# A minibinder against an Rrf2 family transcriptional regulator

The target is a bacterial Rrf2 family transcriptional regulator.

Target sequence: MKLSKSGEYALRALIFLALRYNKNKDAIVKIQEISLGERIPKKFLESILLKLKKAGILKSSRGTGGGYSLNKAPEEITLAQVIRIIDGPLAPLGCASVTAHVYCPEEKNCGLQKVMKDVRNAISGILDHYTLHDVLLRTSIANEDG

Starting binder sequence: DDELEAAYRRIVGDPSLSAEEILNQILEAIMDRYGGDDESEENKRKVLRVINLFWRALNYAEDYPNDYEYFESVFREALRIFQ

Backbone model:
């Protein structure tokens, strides 16, 4: 499974917001600030941030220009949660997926289906165990929280 | 269109830009021209179509970062959507 660009941009935007949240949990960040800081076009961010707001990950502030803030602490937001909101279920094998496994006509192909299920479970398990907080700890502990 | 064509040529001709940067800058140039001039539902649908086109292009470019013929086709399709 490959992380989509929309999933990548969503995580980068959320890390940006989480860094600000850790300095001031009431921090409000304008979309332009995220766009410039992460080099993500504003039109892409508009789409991403709206999805995250509708899902309860973000809240928007009133007023001209608008702004976004985390609606949950970074340790409450898992990577899997974000990816599912942006891209849908992780690594689904639906009937039109990968190999000749459109439906399950033969039990002999259950071995491949089992392996792919194990891959999905491993990916989901890792992403469900990591939060935005964990990413911050791995990325730049010394730089932002002083 | 002449300004947009010039912007496109400048962007793809810049050797310091990655494929991701090229596509994102092309999208921004297109949206600066067409993305905010008309609040009609038709224009909103066109904007959405172009945004989705560029999501697909960005994902494609991760595997094929030097396919400049493809980048041009994406630019031309975006222009066609707004016509």
């Amino acid at each position: 499974m490959k992380l989509s660009k929309s999933g990548e941009y969503a995580l980068r935007a959320l890390i940006f917001l989480a860094l600000r949240y850790n300095k001031n949990k009431d921090a409000i960040v304008k979309i332009q600030e995220i766009s410039l800081g992460e080099r993500i076009p504003k039109k892409f961010l508009e789409s991403i941030l709206l999805k995250l707001k509708k899902a309860g990950i973000l809240k928007s502030s009133r007023g001209t220009g608008g702004g976004y803030s985390l609606n949950k602490a970074p340790e409450e937001i898992t990577l899997a949660q974000v990816i599912r909101i942006i891209d849908g279920p992780l690594a689904p094998l639906g009937c039109a997926s990968v190999t000749a496994h459109v439906y399950c006509p033969e039990e002999k192909n259950c071995g491949l289906q089992k392996v792919m299920k194990d891959v999905r479970n491993a990916i989901s398990g890792i992403l469900d165990h990591y939060t935005l907080h964990d990413v911050l700890l791995r990325t730049s502990i010394a730089n932002e929280d002083g | 269109d002449d300004e947009l064509e010039a912007a496109y040529r400048r962007i793809v001709g810049d050797p310091s830009l990655s494929a991701e940067e090229i596509l994102n800058q092309i999208l921004e140039a297109i949206m600066d021209r067409y993305g905010g001039d008309d609040e009609s539902e038709e224009n909103k649908r066109k904007v959405l179509r172009v945004i989705n086109l560029f999501w697909r292009a960005l994902n494609y470019a991760e595997d094929y970062p030097n396919d400049y013929e493809y980048f041009e086709s994406v630019f031309r399709e975006a222009l066609r959507i707004f016509q």

All structures and effects on binding are computed predictions, not measurements.

## Round 1: Position 20

The starting binder is the first template, the best design so far. Glutamine goes in place of its Glu20, a helix 2 residue that forms salt bridges with target Lys5 and Arg12 and hydrogen-bonds to Tyr9. The predicted consequence for complex formation is a large loss, and the template stays.

The variant has no reliable placement on the target. Glutamine is similar in size but neutral, which suggests that this template depends on the charge.

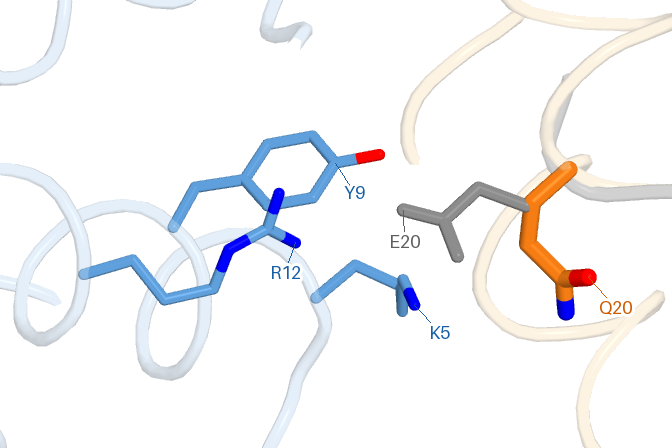
Glutamine (orange) in place of Glu20 (gray), overlaid on the template's pose, with target Lys5, Tyr9 and Arg12 (blue). Dashes in these pictures mark polar contacts in a single prediction; the description keeps to bonds found in a majority of the models.

## Round 2: Position 63

Glycine in place of binder Asp63 removes a helix 3 carboxylate that pairs with target Lys2. The mutation is predicted to be affinity-reducing and is dropped.

Gly63 makes no lasting contact, and binder Asn59 loses its packing on target Lys5 and its hydrogen bond to that residue's backbone. The missing salt bridge probably matters, and glycine may also loosen the helix.

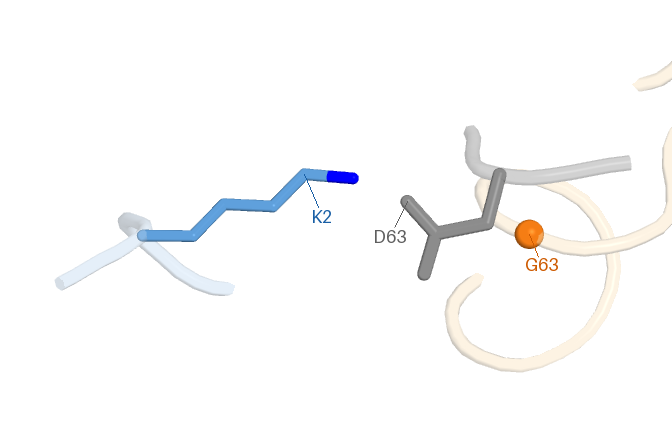
Glycine in place of Asp63, with target Lys2.

## Round 3: Positions 20 and 62

Glutamine in place of Glu20 returns with aspartate in place of Glu62, on helix 3. Both binder glutamates pair with target Lys5, and Glu62 also reaches target Lys2. Following these mutations, predicted binding is greatly reduced, and neither is kept.

No dependable complex emerges. Aspartate may be too short to span the lysines, but the glutamine alone already has this effect.

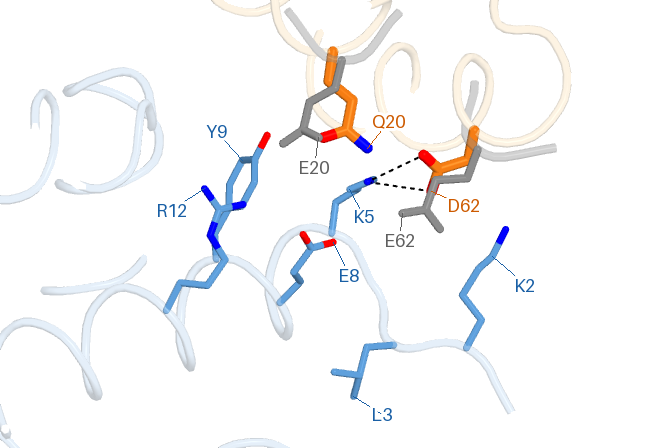
Glutamine in place of Glu20 and aspartate in place of Glu62, with target Lys2, Lys5, Tyr9 and Arg12.

## Round 4: Positions 24 and 27

Consider phenylalanine in place of Asn24 and methionine in place of Leu27, on binder helix 2. Both original residues touch target Pro41; Asn24 also hydrogen-bonds to target Tyr9, and Leu27 rests against target Phe44. The pair badly hurts predicted binding and is discarded.

The binder's placement becomes uncertain. Phenylalanine cannot supply asparagine's hydrogen bond, a plausible cost, though the mutations are not tested separately.

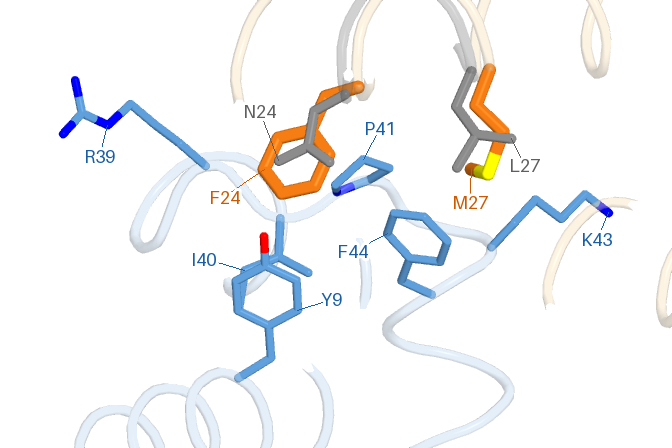
Phenylalanine in place of Asn24 and methionine in place of Leu27, with target Tyr9, Pro41 and Phe44.

## Round 5: Positions 24 and 28

Arginine in place of Asn24 and valine in place of Glu28 alter helix 2 residues that lie against target Pro41. Set against the template, the variant is far inferior in predicted binding and goes no further.

Its contacts cannot be assigned reliably. Arginine may be too long for the space beside target Tyr9, and valine is a poorer helix former than glutamate.

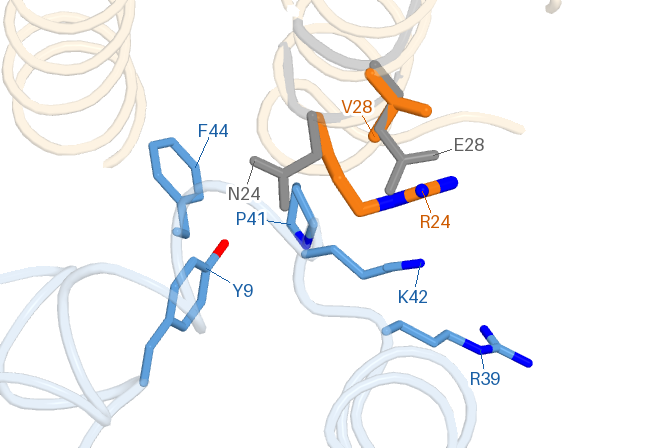
Arginine in place of Asn24 and valine in place of Glu28, overlaid on the template's pose, with target Tyr9, Arg39 and Pro41.

## Round 6: Positions 20 and 62

Proline in place of Glu20 and serine in place of Glu62 change the binder's acidic partners for target Lys5. The computed consequence is a large loss in complex formation, so the template stands.

No convincing bound arrangement appears. Losing negative charge opposite a basic patch is a likely cause, and proline may also disturb helix 2.

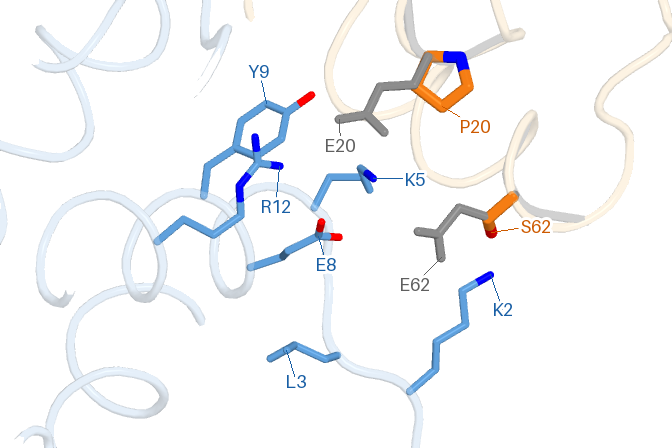
Proline in place of Glu20 and serine in place of Glu62, overlaid on the template's pose, with target Lys2, Lys5, Tyr9 and Arg12.

## Round 7: Positions 51 and 62

Binder helix 3 receives tyrosine in place of Ile51, which touches target Lys43 and Phe44, and methionine in place of Glu62, the partner of target Lys2 and Lys5. The pair is predicted to be strongly affinity-reducing and is set aside.

The complex is too uncertain to interpret. Tyrosine may crowd the space that isoleucine fills, and methionine cannot form salt bridges.

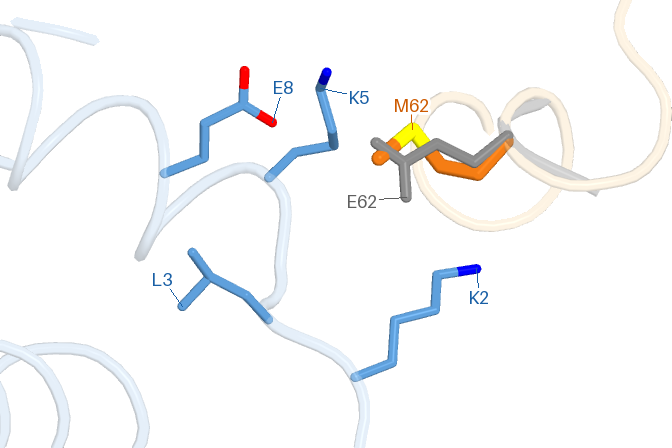
Methionine in place of Glu62, overlaid on the template's pose, with target Lys2, Lys5 and Glu8.

## Round 8: Position 55

Phenylalanine goes in place of binder Trp55, whose indole projects from helix 3 against target Lys5, Ser6, Tyr9, Phe44 and Ile48. Following this mutation, predicted binding is enhanced, and the variant becomes the template.

Phe55 keeps these partners except Lys5 in this model. Since it gains none, the likely advantage is fit: a smaller, wholly nonpolar ring may settle more easily among the target's side chains.

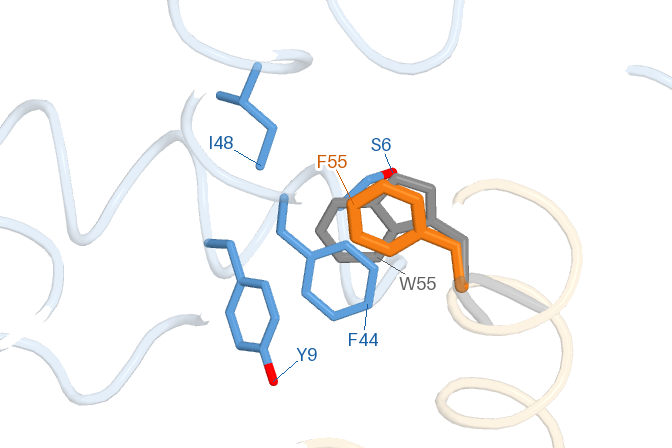
Phenylalanine in place of Trp55, with the old binder overlaid on the new pose beside target Ser6, Tyr9, Phe44 and Ile48.

## Round 9: Positions 48 and 60

Take glutamate in place of Leu48 and arginine in place of Tyr60, on binder helix 3, where neither original residue consistently touches the target. Together they help predicted binding, and both join Phe55 in the template.

The new residues make no stable target contact either, so contacts do not explain the gain. Charged side chains may simply suit these parts of the binder's surface.

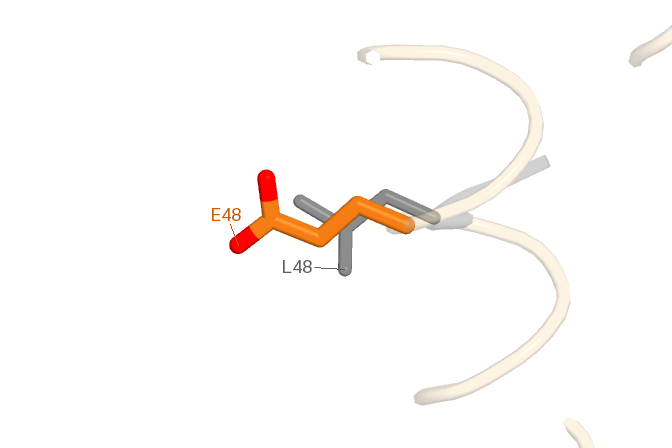
Glutamate in place of Leu48, with no target residue near enough to be drawn.

## Round 10: Positions 20 and 28

Methionine goes in place of binder Glu20, which now pairs with target Lys5 and hydrogen-bonds to Tyr9, and tryptophan in place of binder Glu28, beside target Pro41. Compared with the template, predicted binding is far inferior, and both are dropped.

The variant finds no well-defined position. Methionine lacks the carboxylate for those polar contacts, and tryptophan may be too bulky beside the proline.

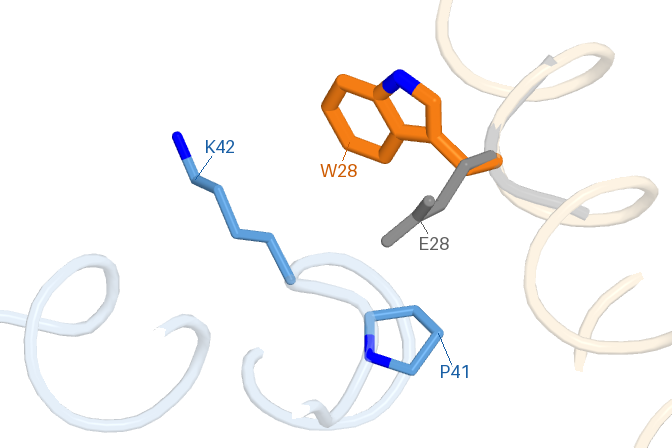
Tryptophan in place of Glu28, overlaid on the template's pose, with target Pro41 and Lys42.

## Round 11: Positions 55 and 59

The binder takes leucine in place of Phe55 and aspartate in place of Asn59. In the current template, the ring touches target Lys5, Ser6, Tyr9, Phe44 and Ile48, while the asparagine meets target Ser4 and hydrogen-bonds to the Lys5 backbone. The predicted consequence is a large loss of binding, and the template is retained.

Asp59 preserves asparagine's contacts, but Leu55 reaches only target Tyr9 and Phe44. Binder Ile51 and Glu62 also lose some packing. An underfilled site seems likely, although the added charge may contribute.

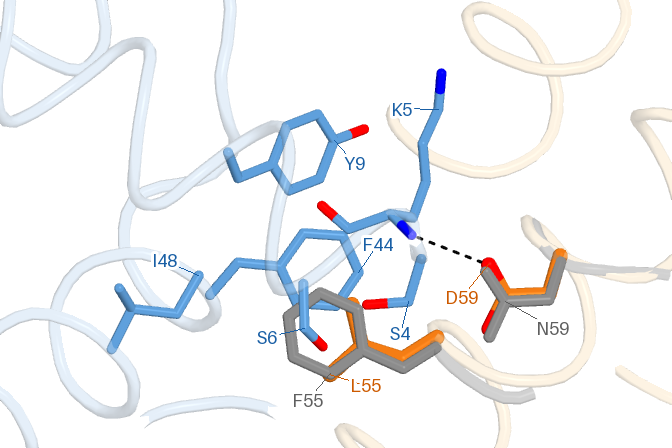
Leucine in place of Phe55 and aspartate in place of Asn59, with target Ser4, Lys5, Tyr9, Phe44 and Ile48.

## Round 12: Positions 20 and 27

Glutamine in place of binder Glu20, the partner of target Lys5 and Tyr9, accompanies alanine in place of binder Leu27, which covers target Pro41 and Phe44. The combination is modelled as affinity-reducing and is not kept.

Gln20 offers Lys5 a hydrogen bond instead of a salt bridge and loses Tyr9, while Ala27 touches only Phe44. Either change could account for the decline. Unlike in round 1, a defined complex survives, perhaps because the improved template better tolerates the missing charge.

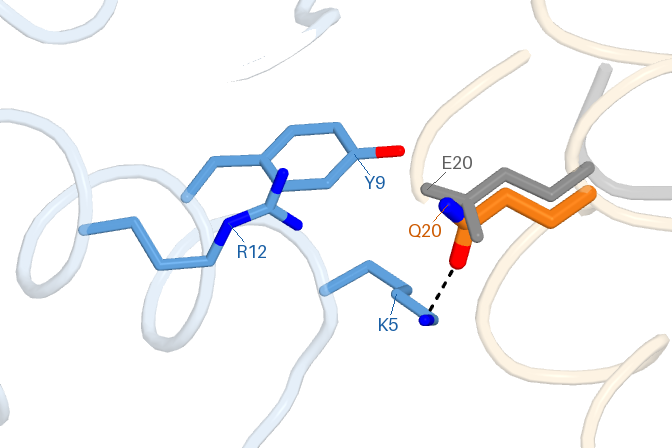
Glutamine in place of Glu20, with target Lys5, Tyr9 and Arg12.

## Round 13: Positions 36 and 55

Alanine goes in place of Gly36, a binder loop residue that grazes target Lys43, and tyrosine in place of binder Phe55, whose partners include target Tyr9, Phe44 and Ile48. Following these mutations, predicted binding falls sharply, and the template stays.

Ala36 has no persistent contact. Tyr55 keeps most of the ring's partners but loses Ile48, while binder Ile51 and Asn59 part from target Ser47 and Ser4, respectively. The hydroxyl may be unwelcome in a nonpolar site, though the loop could also need glycine's flexibility.

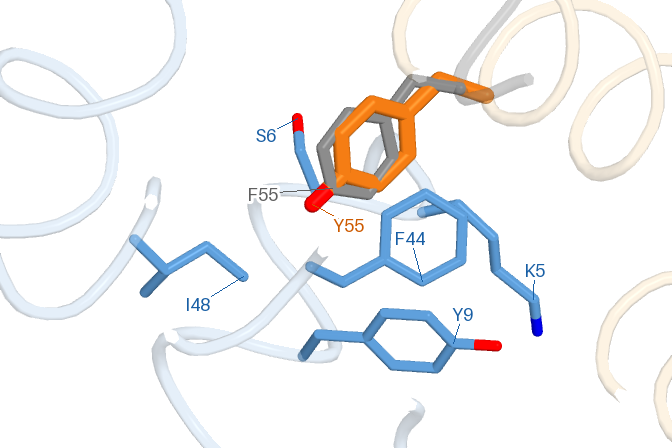
Tyrosine in place of Phe55, with target Lys5, Ser6, Tyr9, Phe44 and Ile48.

## Round 14: Positions 24 and 59

Consider glycine in place of Asn24 and phenylalanine in place of Asn59. These binder asparagines hydrogen-bond to target Tyr9 and the Lys5 backbone, respectively. The mutations severely hurt predicted binding and are discarded.

Gly24 only brushes target Pro41 and Phe44, and binder Leu27 and Glu28 slip off Pro41. Phe59 lies against target Lys2 and Ser4, with a backbone hydrogen bond to Lys2. The new contacts apparently do not make up for the original hydrogen bonds and packing.

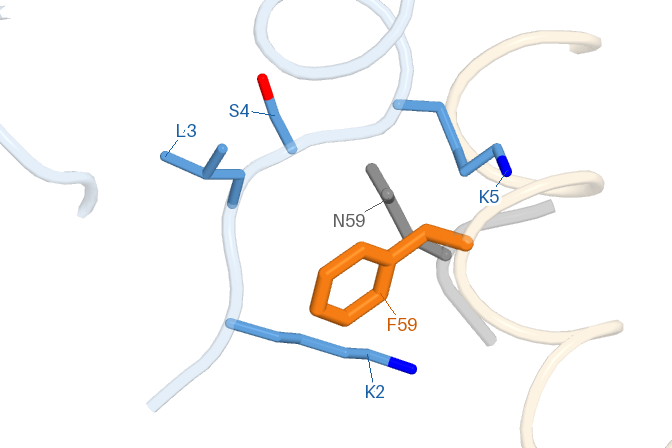
Phenylalanine in place of Asn59, with target Lys2, Leu3, Ser4 and Lys5.

## Round 15: Positions 28 and 54

Aspartate in place of Glu28 and leucine in place of Phe54 shrink binder side chains that touch target Pro41 and Phe44, respectively. Set against the template, the variant is far inferior in computed binding and is dropped.

Leu54 still meets Phe44 from helix 3, but Asp28 scarcely reaches Pro41, and binder Leu27 loses it. Thinner packing at either site may be responsible.

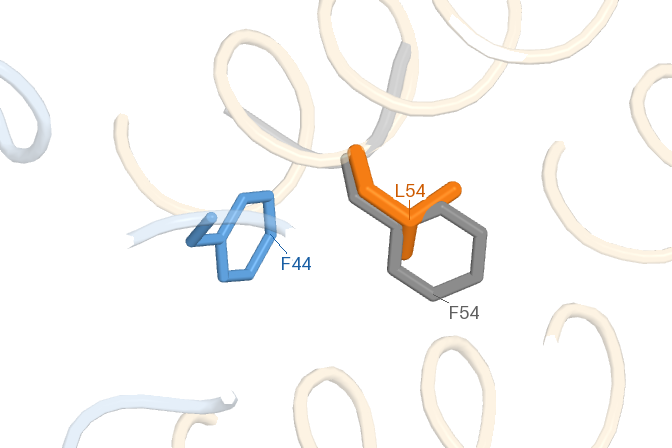
Leucine in place of Phe54, with target Phe44.

## Round 16: Position 28

Tyrosine goes in place of binder Glu28, which rests on target Pro41. The predicted consequence for complex formation is a large loss, leaving the template unchanged.

No trustworthy placement results. This single mutation shows that the position matters despite its modest contact. A rigid ring may crowd the target loop, and glutamate's charge may suit the basic residues nearby.

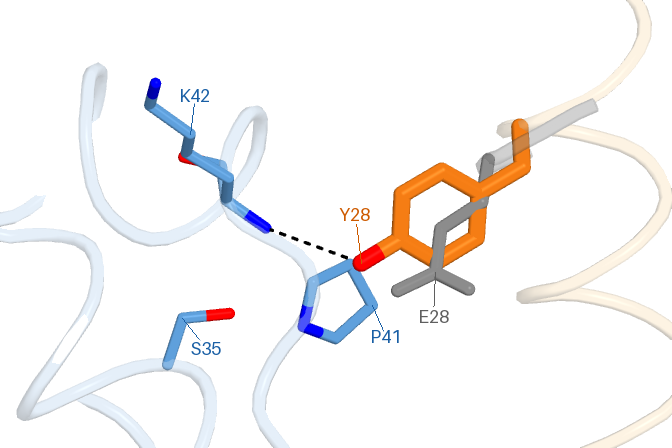
Tyrosine in place of Glu28, with target Ser35, Pro41 and Lys42.

## Round 17: Positions 27 and 36

The binder receives phenylalanine in place of Leu27, which touches target Pro41 and Phe44, and aspartate in place of Gly36, which skims target Lys43. The pair is predicted to be affinity-enhancing, and both enter the template.

Phe27 keeps leucine's partners and adds Lys43, which binder Ile51 gives up. Asp36 has no regular target contact. The broader ring plausibly covers this patch better, but aspartate could help through longer-range attraction, so neither earns sole credit.

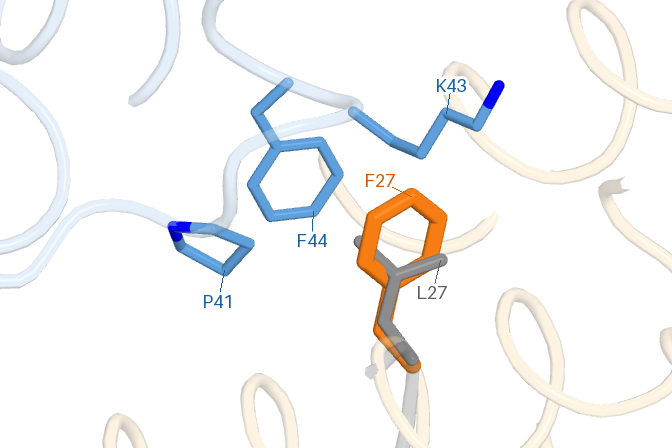
Phenylalanine in place of Leu27, with target Pro41, Lys43 and Phe44.

## Round 18: Positions 28 and 55

Isoleucine goes in place of binder Glu28, beside target Pro41, and valine in place of binder Phe55, among target Tyr9, Phe44 and Ile48. Following these mutations, modelled binding is greatly reduced, and neither is carried forward.

The bound arrangement is unresolved. Valine is probably too small to replace the ring, and both new residues branch close to the backbone, which can hinder packing on a helix.

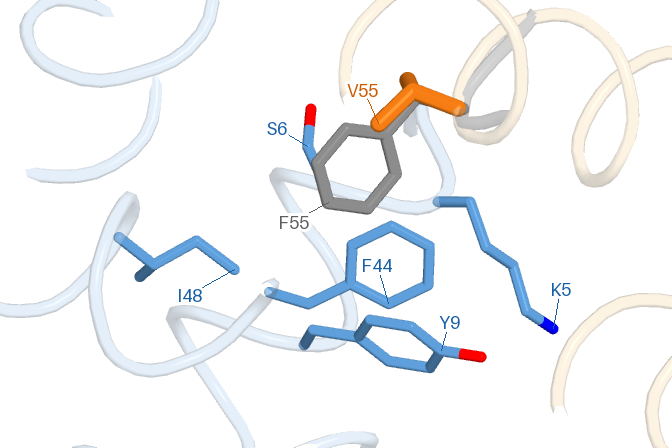
Valine in place of Phe55, overlaid on the template's pose, with target Tyr9, Phe44 and Ile48.

## Round 19: Positions 27 and 35

Take glutamine in place of binder Phe27, which covers target Pro41, Lys43 and Phe44, and glutamine in place of Gly35, a binder loop residue in marginal contact with Lys43. Together they greatly hurt predicted binding, and the template stands.

Gln27 only grazes the ring's former partners. Gln35 lies against Lys43 and hydrogen-bonds to it, and binder Ile51 regains that lysine. These additions seem unable to replace the lost nonpolar packing.

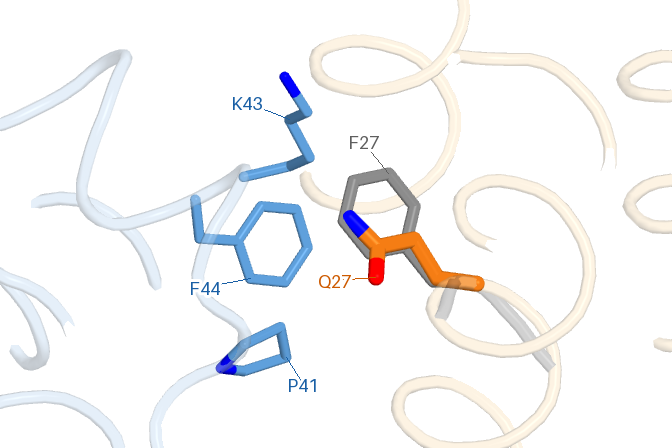
Glutamine in place of Phe27, with target Pro41, Lys43 and Phe44.

## What the target wants from a binder

The best design is the template from round 17, predicted to bind far better than the start and modelled with a confident interface. It carries the new residues Phe27, Asp36, Glu48, Phe55 and Arg60.

Final binder sequence: DDELEAAYRRIVGDPSLSAEEILNQIFEAIMDRYGDDDESEENKRKVERVINLFFRALNRAEDYPNDYEYFESVFREALRIFQ

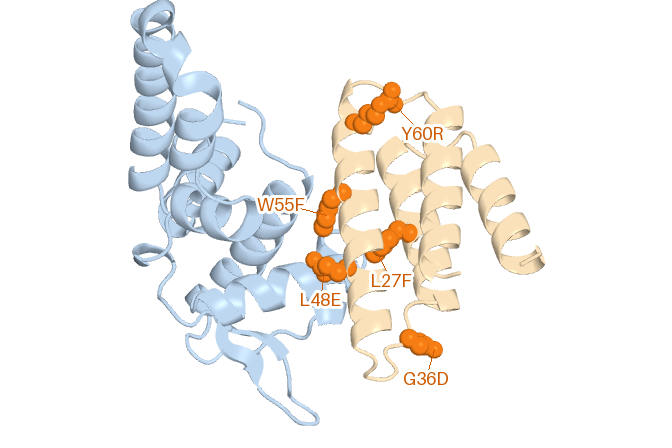
The final complex, with the target pale blue, the binder pale orange and side chains that differ from the start as orange spheres.

The predictions favor a nonpolar core around target Phe44, built from binder Phe27, Ile51, Phe54, Phe55 and Leu58, with Met31 alongside on target Lys43. The clearest preference is at binder position 55, where phenylalanine outperforms tryptophan, and variants containing leucine, valine or tyrosine all fare much worse. Position 27 appears to suit a broad hydrophobic side chain, although it is never changed alone.

Around that core, they favor acids facing the target's N-terminal lysines: binder Glu20 and Glu62 for Lys5, and Glu62 and Asp63 for Lys2. Binder Glu20 and Asn24 hydrogen-bond to target Tyr9, binder Asn59 holds the target backbone at Lys5, and every variant that replaces binder Glu28 beside target Pro41 does far worse. The binder's Asp36, Glu48 and Arg60 accompany predicted gains without making steady contacts.

The predictions argue against neutralizing the interface acids, shrinking the core or making it polar, putting a large ring at position 28, and introducing glycine or proline into the contact helices. Much of this evidence comes from paired mutations, so it supports the overall pattern more firmly than any single substitution.